Antibody Fv mutants against UPF0122 protein VUQ09_04115

Target, UPF0122 protein VUQ09_04115: MQLEKTLKMNMLFDFYGELLTNKQQDYLHYYYREDYSLGEIAEQTGVTRQAVFDNIRRSEALLNDYEQSLQLYKKNKERQQKMNQLRTYIDKHYDQDQTLQALVRALK

Starting Fv, with the heavy chain (HC) and light chain (LC) each numbered sequentially: VH: QVQLVQSGAEVKKPGASVKVSCKAFGYTFTESYIHWVRQAPGQGLEWVGWILPYDGVTRYAQKFQGRVTMTRDTSISTAYMELSRLRSDDTAVYYCARHPLGSGQTIESWGQGTMVTVSS VL: DIQMTQSPSSVSASVGDRVTIACQASQYIDSYLNWYQQRPGKAPQLLIYKASSLQSGVPSRFSGSGSGTDFTLTINSLQPEDFATYYCQQNWDTPFTFGGGTKLEIK

Structure prediction before any mutation:
């Protein structure tokens, strides 16, 4: 599993997890957040390893479909990029303005 | 106060369709799922499906797939369930019910029910 | 689909009695089990969610327990207004199936 995919899936899960069933949420939580193996999840829930894998893959596909429609992850990334550009510009040109530095630092 | 108000009783012939409405009050309509659950006379409860009014995404029980359509009109805070190709065993009280986002998908509020009678 | 089996299908009890209703899932559902009360001619009302959490406004004589596949609803010190049918429901995975119901009759 690539690090980039894991980071994206965790972000998508934060944005859209409430739209999944409780089973899907728990499987993704164990797999991506608790670092359980497919076998460990299968043993705990009484299903096959393949069934766990299929559920996780379907859940990942749903998260990607929600992002395609709603673009919360894309919009969040664009906002952060613009905020970083703003911080860089203010640090270069307005480093003496303590009020402006404080305001930019408070942005999330 | 949360309230779900459903349309009135319907009598239909086999093969027809019925569309039941559920108007929501007292909460932000787009921030809760609407479930549809039915109960045949003298029988238990049966889950039909759900809709999220925010984006209109639905999930149906397999038994109803192909015959049920759930929709909403967010401008009037109203959810709809349409059941087609009605049969006599579709005779039931149809409830809409609400679960808020963040509730762990727990139904907290129910409409008063709509009796749908299918008879020849 | 996850089958929910309730037992007993009916029970007769006296005011002040303790009543226990069982609910069993056909597969693992963690603690995603709700209990509803339905009085004659009325819509169901939520009593217990997440197996053991009491819904706001529900009397403390109601309690729930269990996890995995086996769950119980207990009514301590039964009251006349508890005459109703009780349903369990799993909300682990769709379709969110209900048990067959337990009719509580007061002697």
């Amino acid at each position: 599993m690539q690090l980039e995919k894991t980071l994206k899936m965790n972000m998508l899960f934060d944005f859209y997890g409430e739209l999944l069933t409780n089973k899907q949420q728990d499987y993704l939580h164990y797999y991506y957040r608790e670092d359980y193996s497919l076998g460990e999840i299968a043993e705990q829930t009484g299903v096959t390893r393949q069934a766990v894998f299929d559920n996780i893959r379907r859940s990942e596909a749903l998260l990607n479909d929600y992002e395609q429609s709603l673009q919360l992850y894309k919009k969040n990334k664009e906002r952060q990029q613009k905020m970083n550009q703003l911080r860089t510009y203010i640090d270069k040109h307005y480093d003496q303005d303590q009020t402006l530095q404080a305001l930019v630092r408070a942005l999330k | 106060q949360v309230q779900l108000v459903q349309s009135g009783a319907e009598v239909k012939k086999p093969g027809a369709s019925v569309k039941v409405s559920c108007k929501a009050f007292g909460y932000t309509f787009t921030e809760s799922y609407i479930h549809w659950v039915r109960q045949a006379p003298g029988q238990g409860l049966e889950w039909v499906g759900w809709i999220l009014p925010y984006d209109g995404v639905t999930r149906y029980a397999q038994k109803f797939q192909g015959r049920v359509t759930m929709t909403r009109d967010t401008s009037i805070s109203t959810a709809y369930m349409e059941l087609s190709r009605l049969r006599s065993d579709d005779t039931a009280v149809y409830y809409c019910a609400r679960h808020p986002l963040g509730s762990g998908q727990t139904i907290e509020s129910w409409g008063q029910g709509t009796m749908v009678t299918v008879s020849s | 689909d996850i089958q929910m089996t309730q037992s007993p299908s009916s029970v007769s009890a006296s005011v002040g009695d303790r009543v226990t209703i069982a609910c069993q899932a056909s597969q693992y559902i963690d603690s995603y089990l709700n209990w509803y009360q339905q009085r004659p001619g009325k819509a169901p009302q939520l009593l217990i969610y997440k197996a053991s959490s009491l819904q706001s406004g529900v009397p403390s004589r109601f309690s729930g327990s269990g996890s995995g596949t086996d769950f119980t609803l207990t009514i301590n010190s039964l009251q006349p207004e508890d005459f109703a049918t009780y349903y369990c429901q799993q909300n682990w995975d769709t379709p969110f199936t209900f048990g067959g119901g337990t009719k509580l009759e007061i002697k």

All structures and binding outcomes described here were computational predictions, not measurements.

1. HC G102R ranked lower than the starting design, which remained the running best. HC Gly102, in CDR-H3, had hydrogen-bonded to target Glu18 through its backbone, and the mutant could not be placed reliably on the target. Arginine might seem a natural partner for glutamate, but the loop may have needed glycine's small size or backbone freedom.

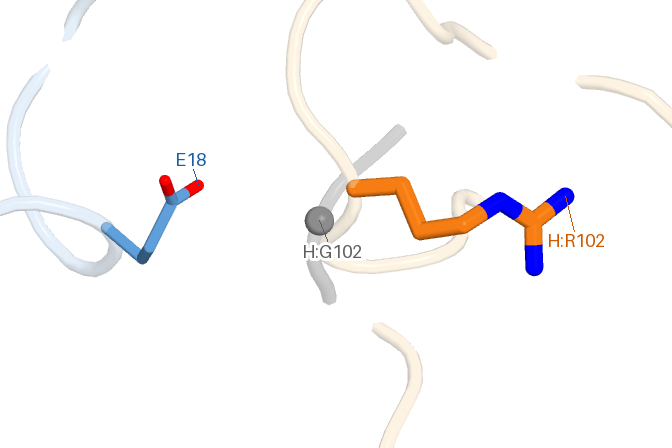
HC G102R is shown near target Glu18, with the old side chain in gray, the new one in orange and the target in blue. Throughout, dashed lines are the polar contacts of just the one model drawn; the discussion ignores those that don't recur across predictions.

2. HC D55Y, HC L101V and LC W92D together gave a large predicted loss against the start. HC Asp55 and Leu101 had only grazed target Tyr66 and Glu18, respectively, whereas LC Trp92 in CDR-L3 had lain against target Asn22, Lys23, Asp26 and Tyr27. The mutant's binding mode was uncertain. Removal of the tryptophan was the likeliest cause, though this mutant did not separate the edits.

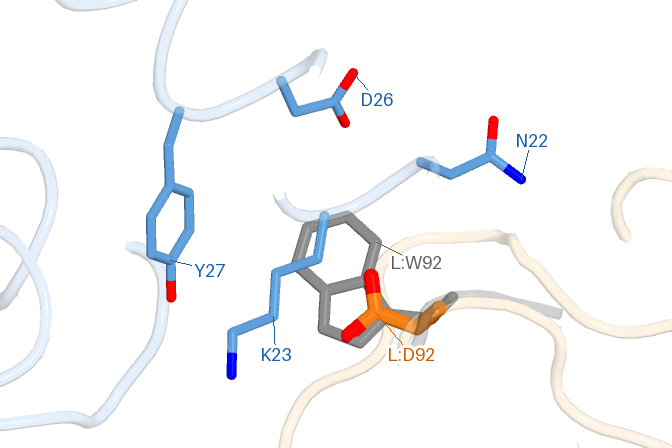
LC W92D is overlaid on the earlier pose beside target Asn22, Lys23, Asp26 and Tyr27.

3. LC W92E alone was predicted to be severely damaging. Besides covering a helical stretch of the target, LC Trp92 had shared a main-chain hydrogen bond with target Lys23. No dependable complex emerged with glutamate, which probably offered too little surface and brought a negative charge near target Asp26.

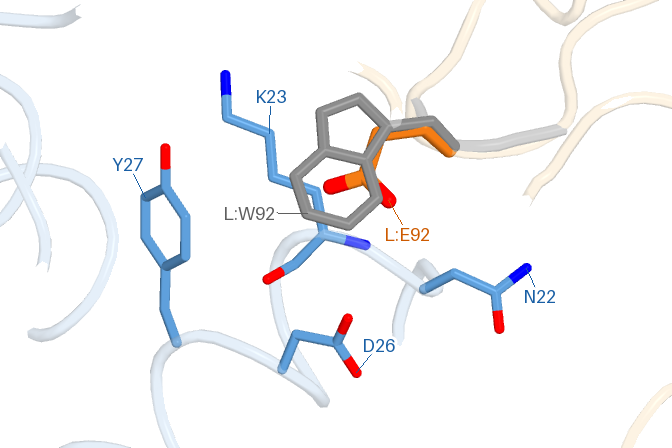
LC W92E is superimposed on the earlier pose with target Asn22, Lys23, Asp26 and Tyr27.

4. The combination of HC Y54D, HC G102S and LC Y28H ranked lower than the start. HC Tyr54 had made no persistent contact, HC Gly102 had bonded to target Glu18, and LC Tyr28 in CDR-L1 had rested against target Thr45. The new contacts were uncertain, and no single edit could be blamed.

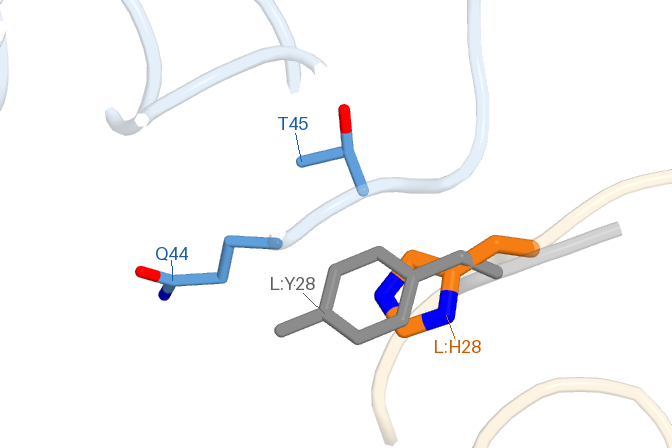
LC Y28H is shown with target Gln44 and Thr45.

5. HC G102K produced a predicted loss. Like arginine, lysine left the Fv without a well-defined position, despite a charge complementary to target Glu18. This again suggested that a long, basic side chain was a poor trade for glycine and its backbone hydrogen bond.

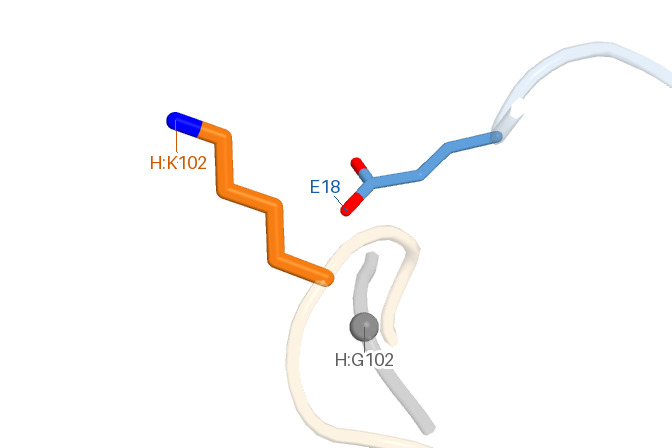
HC G102K appears beside target Glu18.

6. LC D93Y ranked far lower than the start. LC Asp93, in CDR-L3, had sat against target Lys23 and formed a salt bridge with it. The mutant's placement was unreliable, but neutral tyrosine cannot form that ion pair, which plausibly explained the drop.

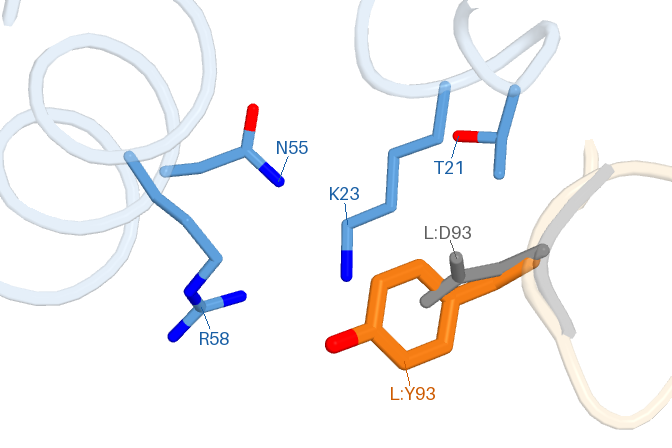
LC D93Y is overlaid on the earlier pose with target Thr21, Lys23, Asn55 and Arg58.

7. LC Y28S was predicted to be highly damaging. The ring that had met target Thr45 was gone, and no trustworthy complex was obtained. Serine may have been too short to reach the target, although so modest a contact did not readily explain the size of the loss.

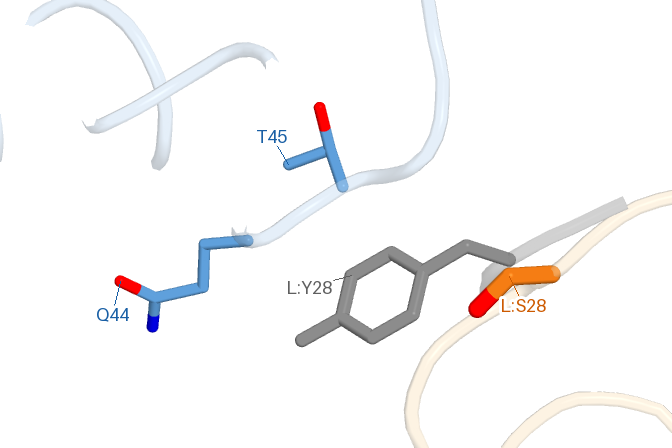
LC Y28S is drawn next to target Gln44 and Thr45.

8. HC L101D, HC S103P and LC N91E jointly brought a large predicted loss. HC Leu101 had brushed target Glu18, HC Ser103 had lacked a stable partner, and the LC Asn91 backbone had hydrogen-bonded to target Asn22. Charge repulsion near target Glu18 or a proline-stiffened CDR-H3 could have contributed, but the mutant's geometry was too uncertain to tell.

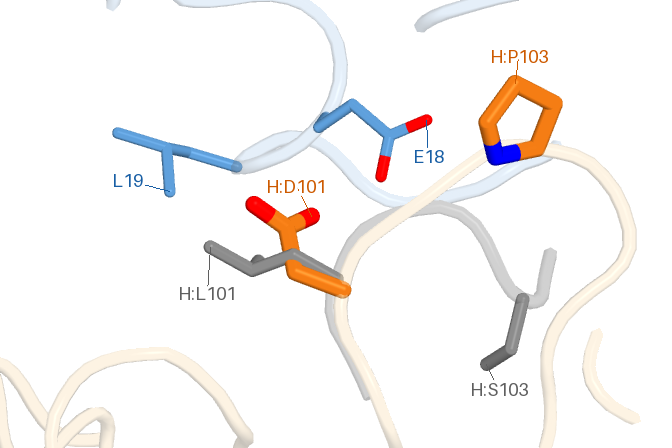
HC L101D and S103P are laid onto the earlier pose near target Glu18 and Leu19.

9. With LC W92H, the mutant ranked far lower than the start, which was still the running best. Its contacts could not be modelled with confidence. Histidine is aromatic, but its smaller, more polar ring probably could not replace tryptophan across target Asn22, Lys23, Asp26 and Tyr27.

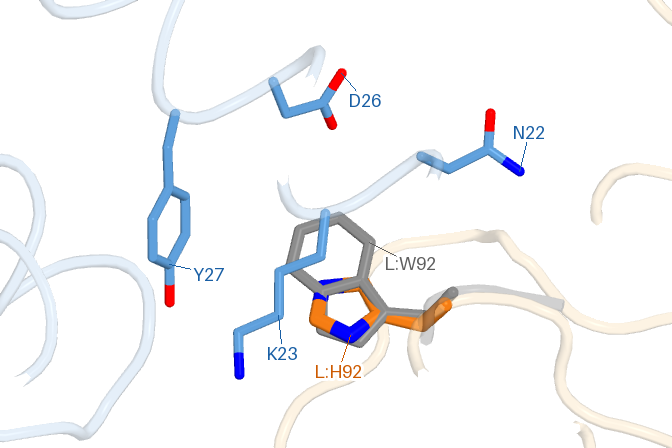
LC W92H is set on the earlier pose alongside target Asn22, Lys23, Asp26 and Tyr27.

10. HC D55W gave a large predicted gain and became the running best. Aspartate at this CDR-H2 position had only skimmed target Tyr66, whereas tryptophan settled against target Leu19, Leu70 and Leu72. The gain probably came from covering this hydrophobic patch with a broad ring, in place of a short, charged group that is costly to bury.

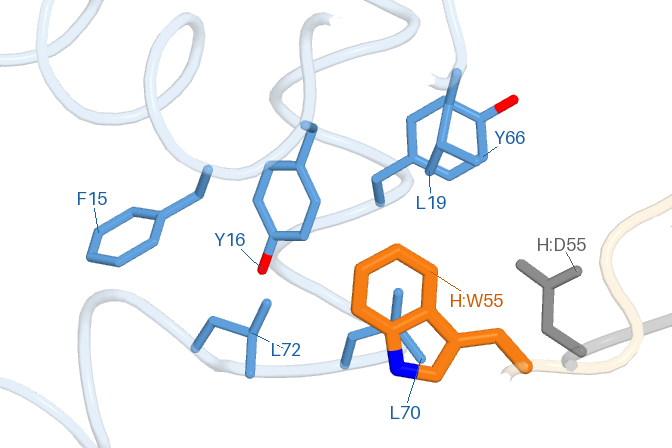
HC D55W is shown among target Phe15, Tyr16, Leu19, Tyr66, Leu70 and Leu72.

11. Adding HC R59E, HC L101I and LC Y28R was predicted to be damaging, so mutant 10 was retained. HC Arg59 had hydrogen-bonded to the backbone of target Leu19, while glutamate found no lasting partner. HC Ile101 kept leucine's contact with target Glu18 and also reached Leu19. LC Arg28 exchanged tyrosine's fit against target Thr45 for glancing contact with Gln44, Thr45 and Gly46, and LC Thr94 parted from target Thr21. These losses may together have outweighed the added packing.

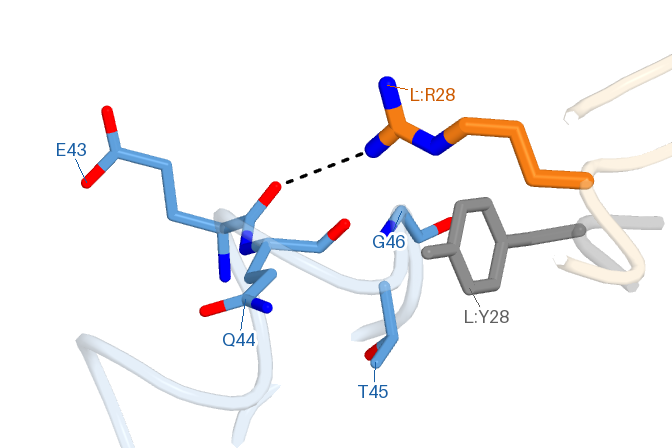
LC Y28R is drawn with target Glu43, Gln44, Thr45 and Gly46.

12. HC L52N was predicted to be advantageous and joined HC D55W in the running best. Leucine had scarcely reached target Leu19, but asparagine fitted against it. HC Val57 also gained contact with target Leu19, as did LC Asp93 with target Thr21. A polar residue is an unusual partner for leucine, so the benefit may have reflected a small change in how CDR-H2 sat.

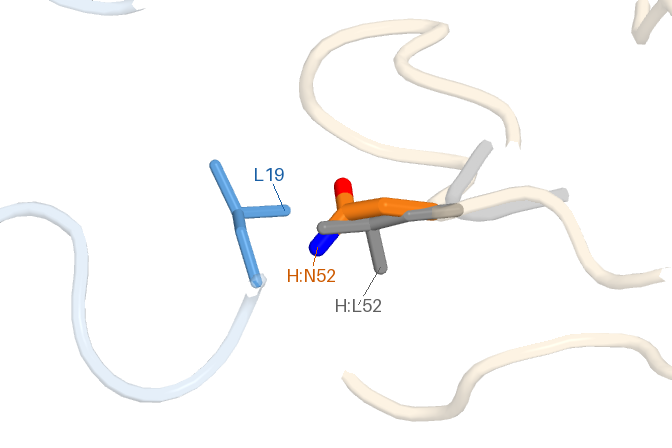
HC L52N appears next to target Leu19.

13. LC W92D, now on its own, ranked far lower than mutant 12. LC Trp92 had covered its usual patch and made main-chain hydrogen bonds with target Asn22 and Lys23. With aspartate, no reliable arrangement was found. As with glutamate, lost surface and repulsion from target Asp26 were likely causes, which the revised CDR-H2 did not offset.

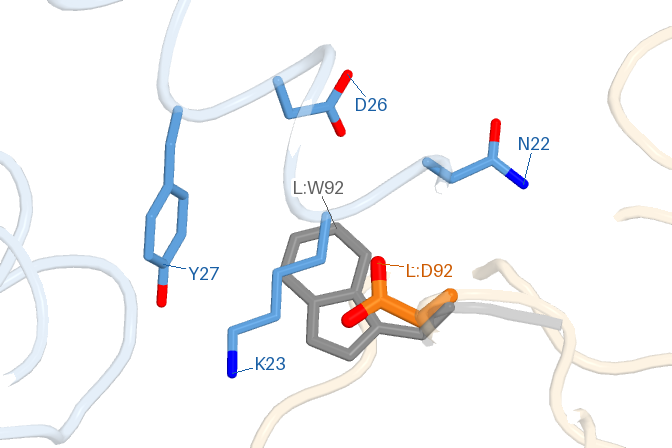
LC W92D is placed on the earlier pose near target Asn22, Lys23, Asp26 and Tyr27.

14. HC Y33F, LC Y28K and LC T94D together ranked higher, and all were carried into the running best. In CDR-H1, HC Phe33 gave up tyrosine's hydrogen bond to the target Glu18 backbone but lay against both Glu18 and Leu19. LC Lys28 met target Thr45 and Gly46 only lightly, so tyrosine was dispensable there in this setting. LC Asp94 kept threonine's contact with target Thr21, while LC Asp93 lost its packing and hydrogen bond there, and LC Trp92 lost its main-chain bond to target Asn22. The contacts did not explain the gain, and no edit could be credited alone.

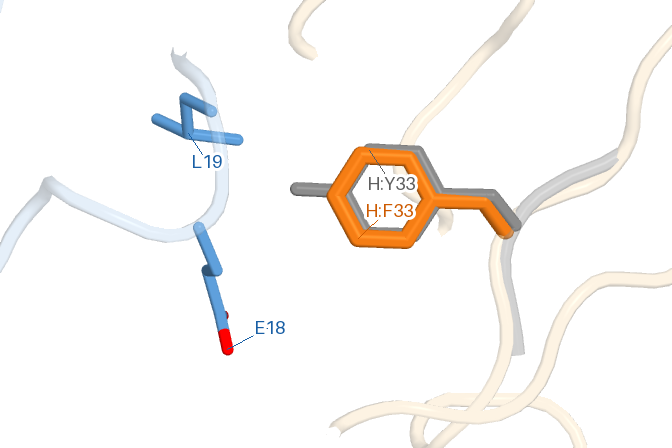
HC Y33F is shown with target Glu18 and Leu19.

15. HC N52I was predicted to be tolerated, ranking about level with mutant 14, which stayed the running best. Isoleucine made only marginal contact with target Leu19. HC Val57 drew away from that residue and HC Phe33 from target Glu18, while HC Gln105 gained contact with target Asn22. The even result suggested that asparagine's closer fit was not essential.

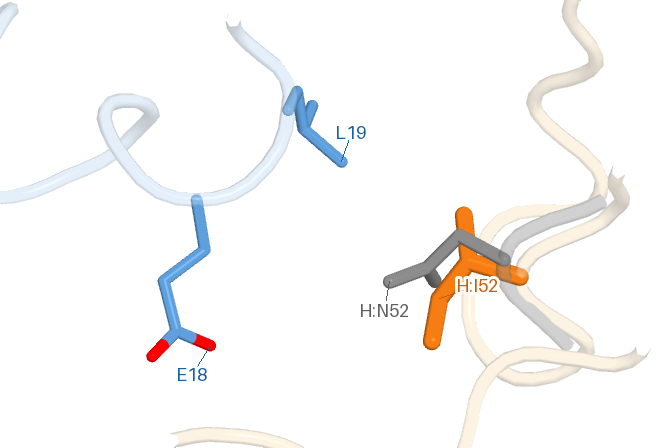
HC N52I is drawn beside target Glu18 and Leu19.

16. LC W92F led to a predicted loss against mutant 14. Phenylalanine formed main-chain hydrogen bonds with target Asn22 and Lys23, and LC Asp93 regained its bond to target Thr21. However, the smaller ring rested only on target Lys23, leaving Asn22, Asp26 and Tyr27. Tryptophan's breadth apparently mattered more than the extra hydrogen bonds.

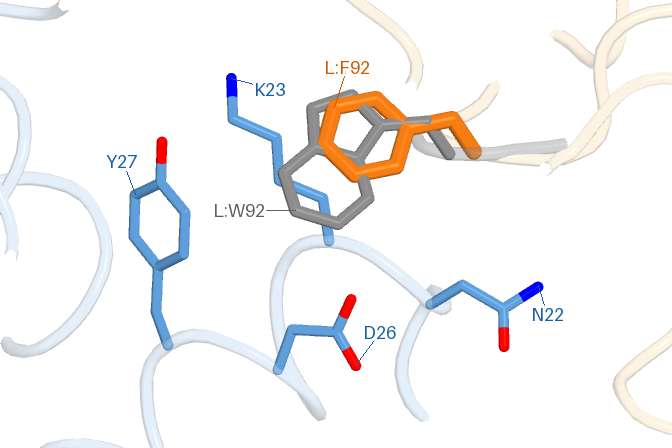
LC W92F appears with target Asn22, Lys23, Asp26 and Tyr27.

17. LC Y32R ranked lower than mutant 14 and was not kept. LC Tyr32, in CDR-L1, had leaned on target Asn22 and Asp26 and hydrogen-bonded to the latter. Arginine retained only the Asn22 contact and formed no salt bridge with Asp26. Restored hydrogen bonds from LC Trp92 to target Asn22 and from LC Asp93 to target Thr21 seemed insufficient to make up for the missing ring and hydroxyl.

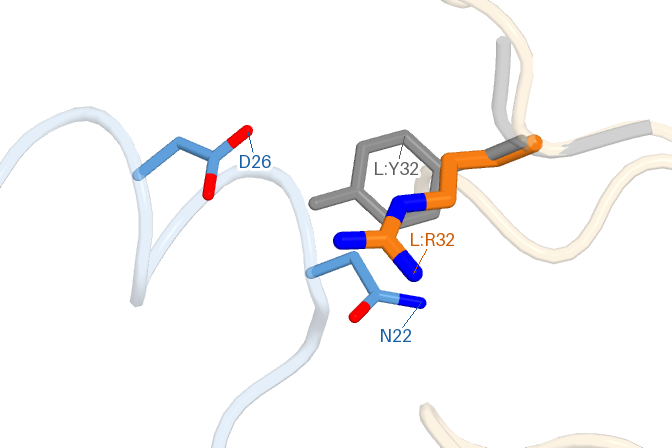
LC Y32R is shown near target Asn22 and Asp26.

The best design overall was mutant 14, carrying HC Y33F, L52N and D55W with LC Y28K and T94D. It ranked far higher than the start, and its interface was predicted with confidence.

Final sequence: VH: QVQLVQSGAEVKKPGASVKVSCKAFGYTFTESFIHWVRQAPGQGLEWVGWINPYWGVTRYAQKFQGRVTMTRDTSISTAYMELSRLRSDDTAVYYCARHPLGSGQTIESWGQGTMVTVSS VL: DIQMTQSPSSVSASVGDRVTIACQASQKIDSYLNWYQQRPGKAPQLLIYKASSLQSGVPSRFSGSGSGTDFTLTINSLQPEDFATYYCQQNWDDPFTFGGGTKLEIK

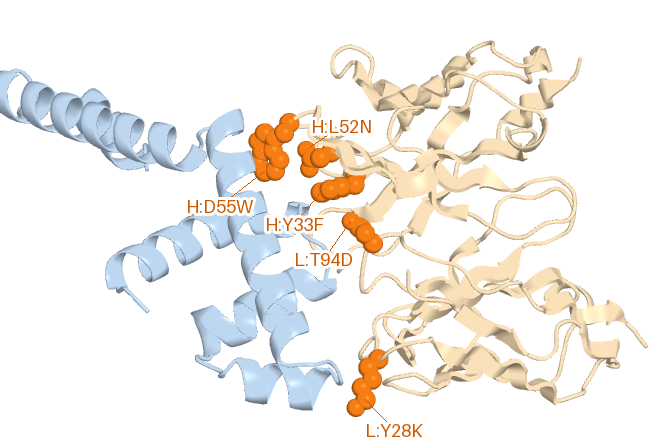
The whole final complex is shown with the target in pale blue, the Fv in pale orange and the side chains that differ from the start as orange spheres.

On the HC side, the predictions favored covering the hydrophobic patch of target Leu19, Leu70 and Leu72 with a large aromatic side chain, HC Trp55. HC Phe33, Trp50, Asn52 and Val57 also surrounded target Leu19, with isoleucine an acceptable alternative at HC position 52. HC Arg59 and Gln105 supplied polar side chains that hydrogen-bonded to the target backbone at Leu19 and Leu20, respectively.

Along the helical stretch from target Asn22 to Tyr27, the predictions favored the broad ring of LC Trp92, an acidic LC Asp93 opposite target Lys23, and the ring and hydroxyl of LC Tyr32 against target Asp26. The backbones of HC Gly104 and LC Asn91 added hydrogen bonds to target Asn22. The predictions disfavored smaller rings or acids at LC position 92, tyrosine at LC position 93 and serine at LC position 28. They also disfavored basic side chains at HC position 102 and arginine at LC position 32, even though acidic target residues lay nearby.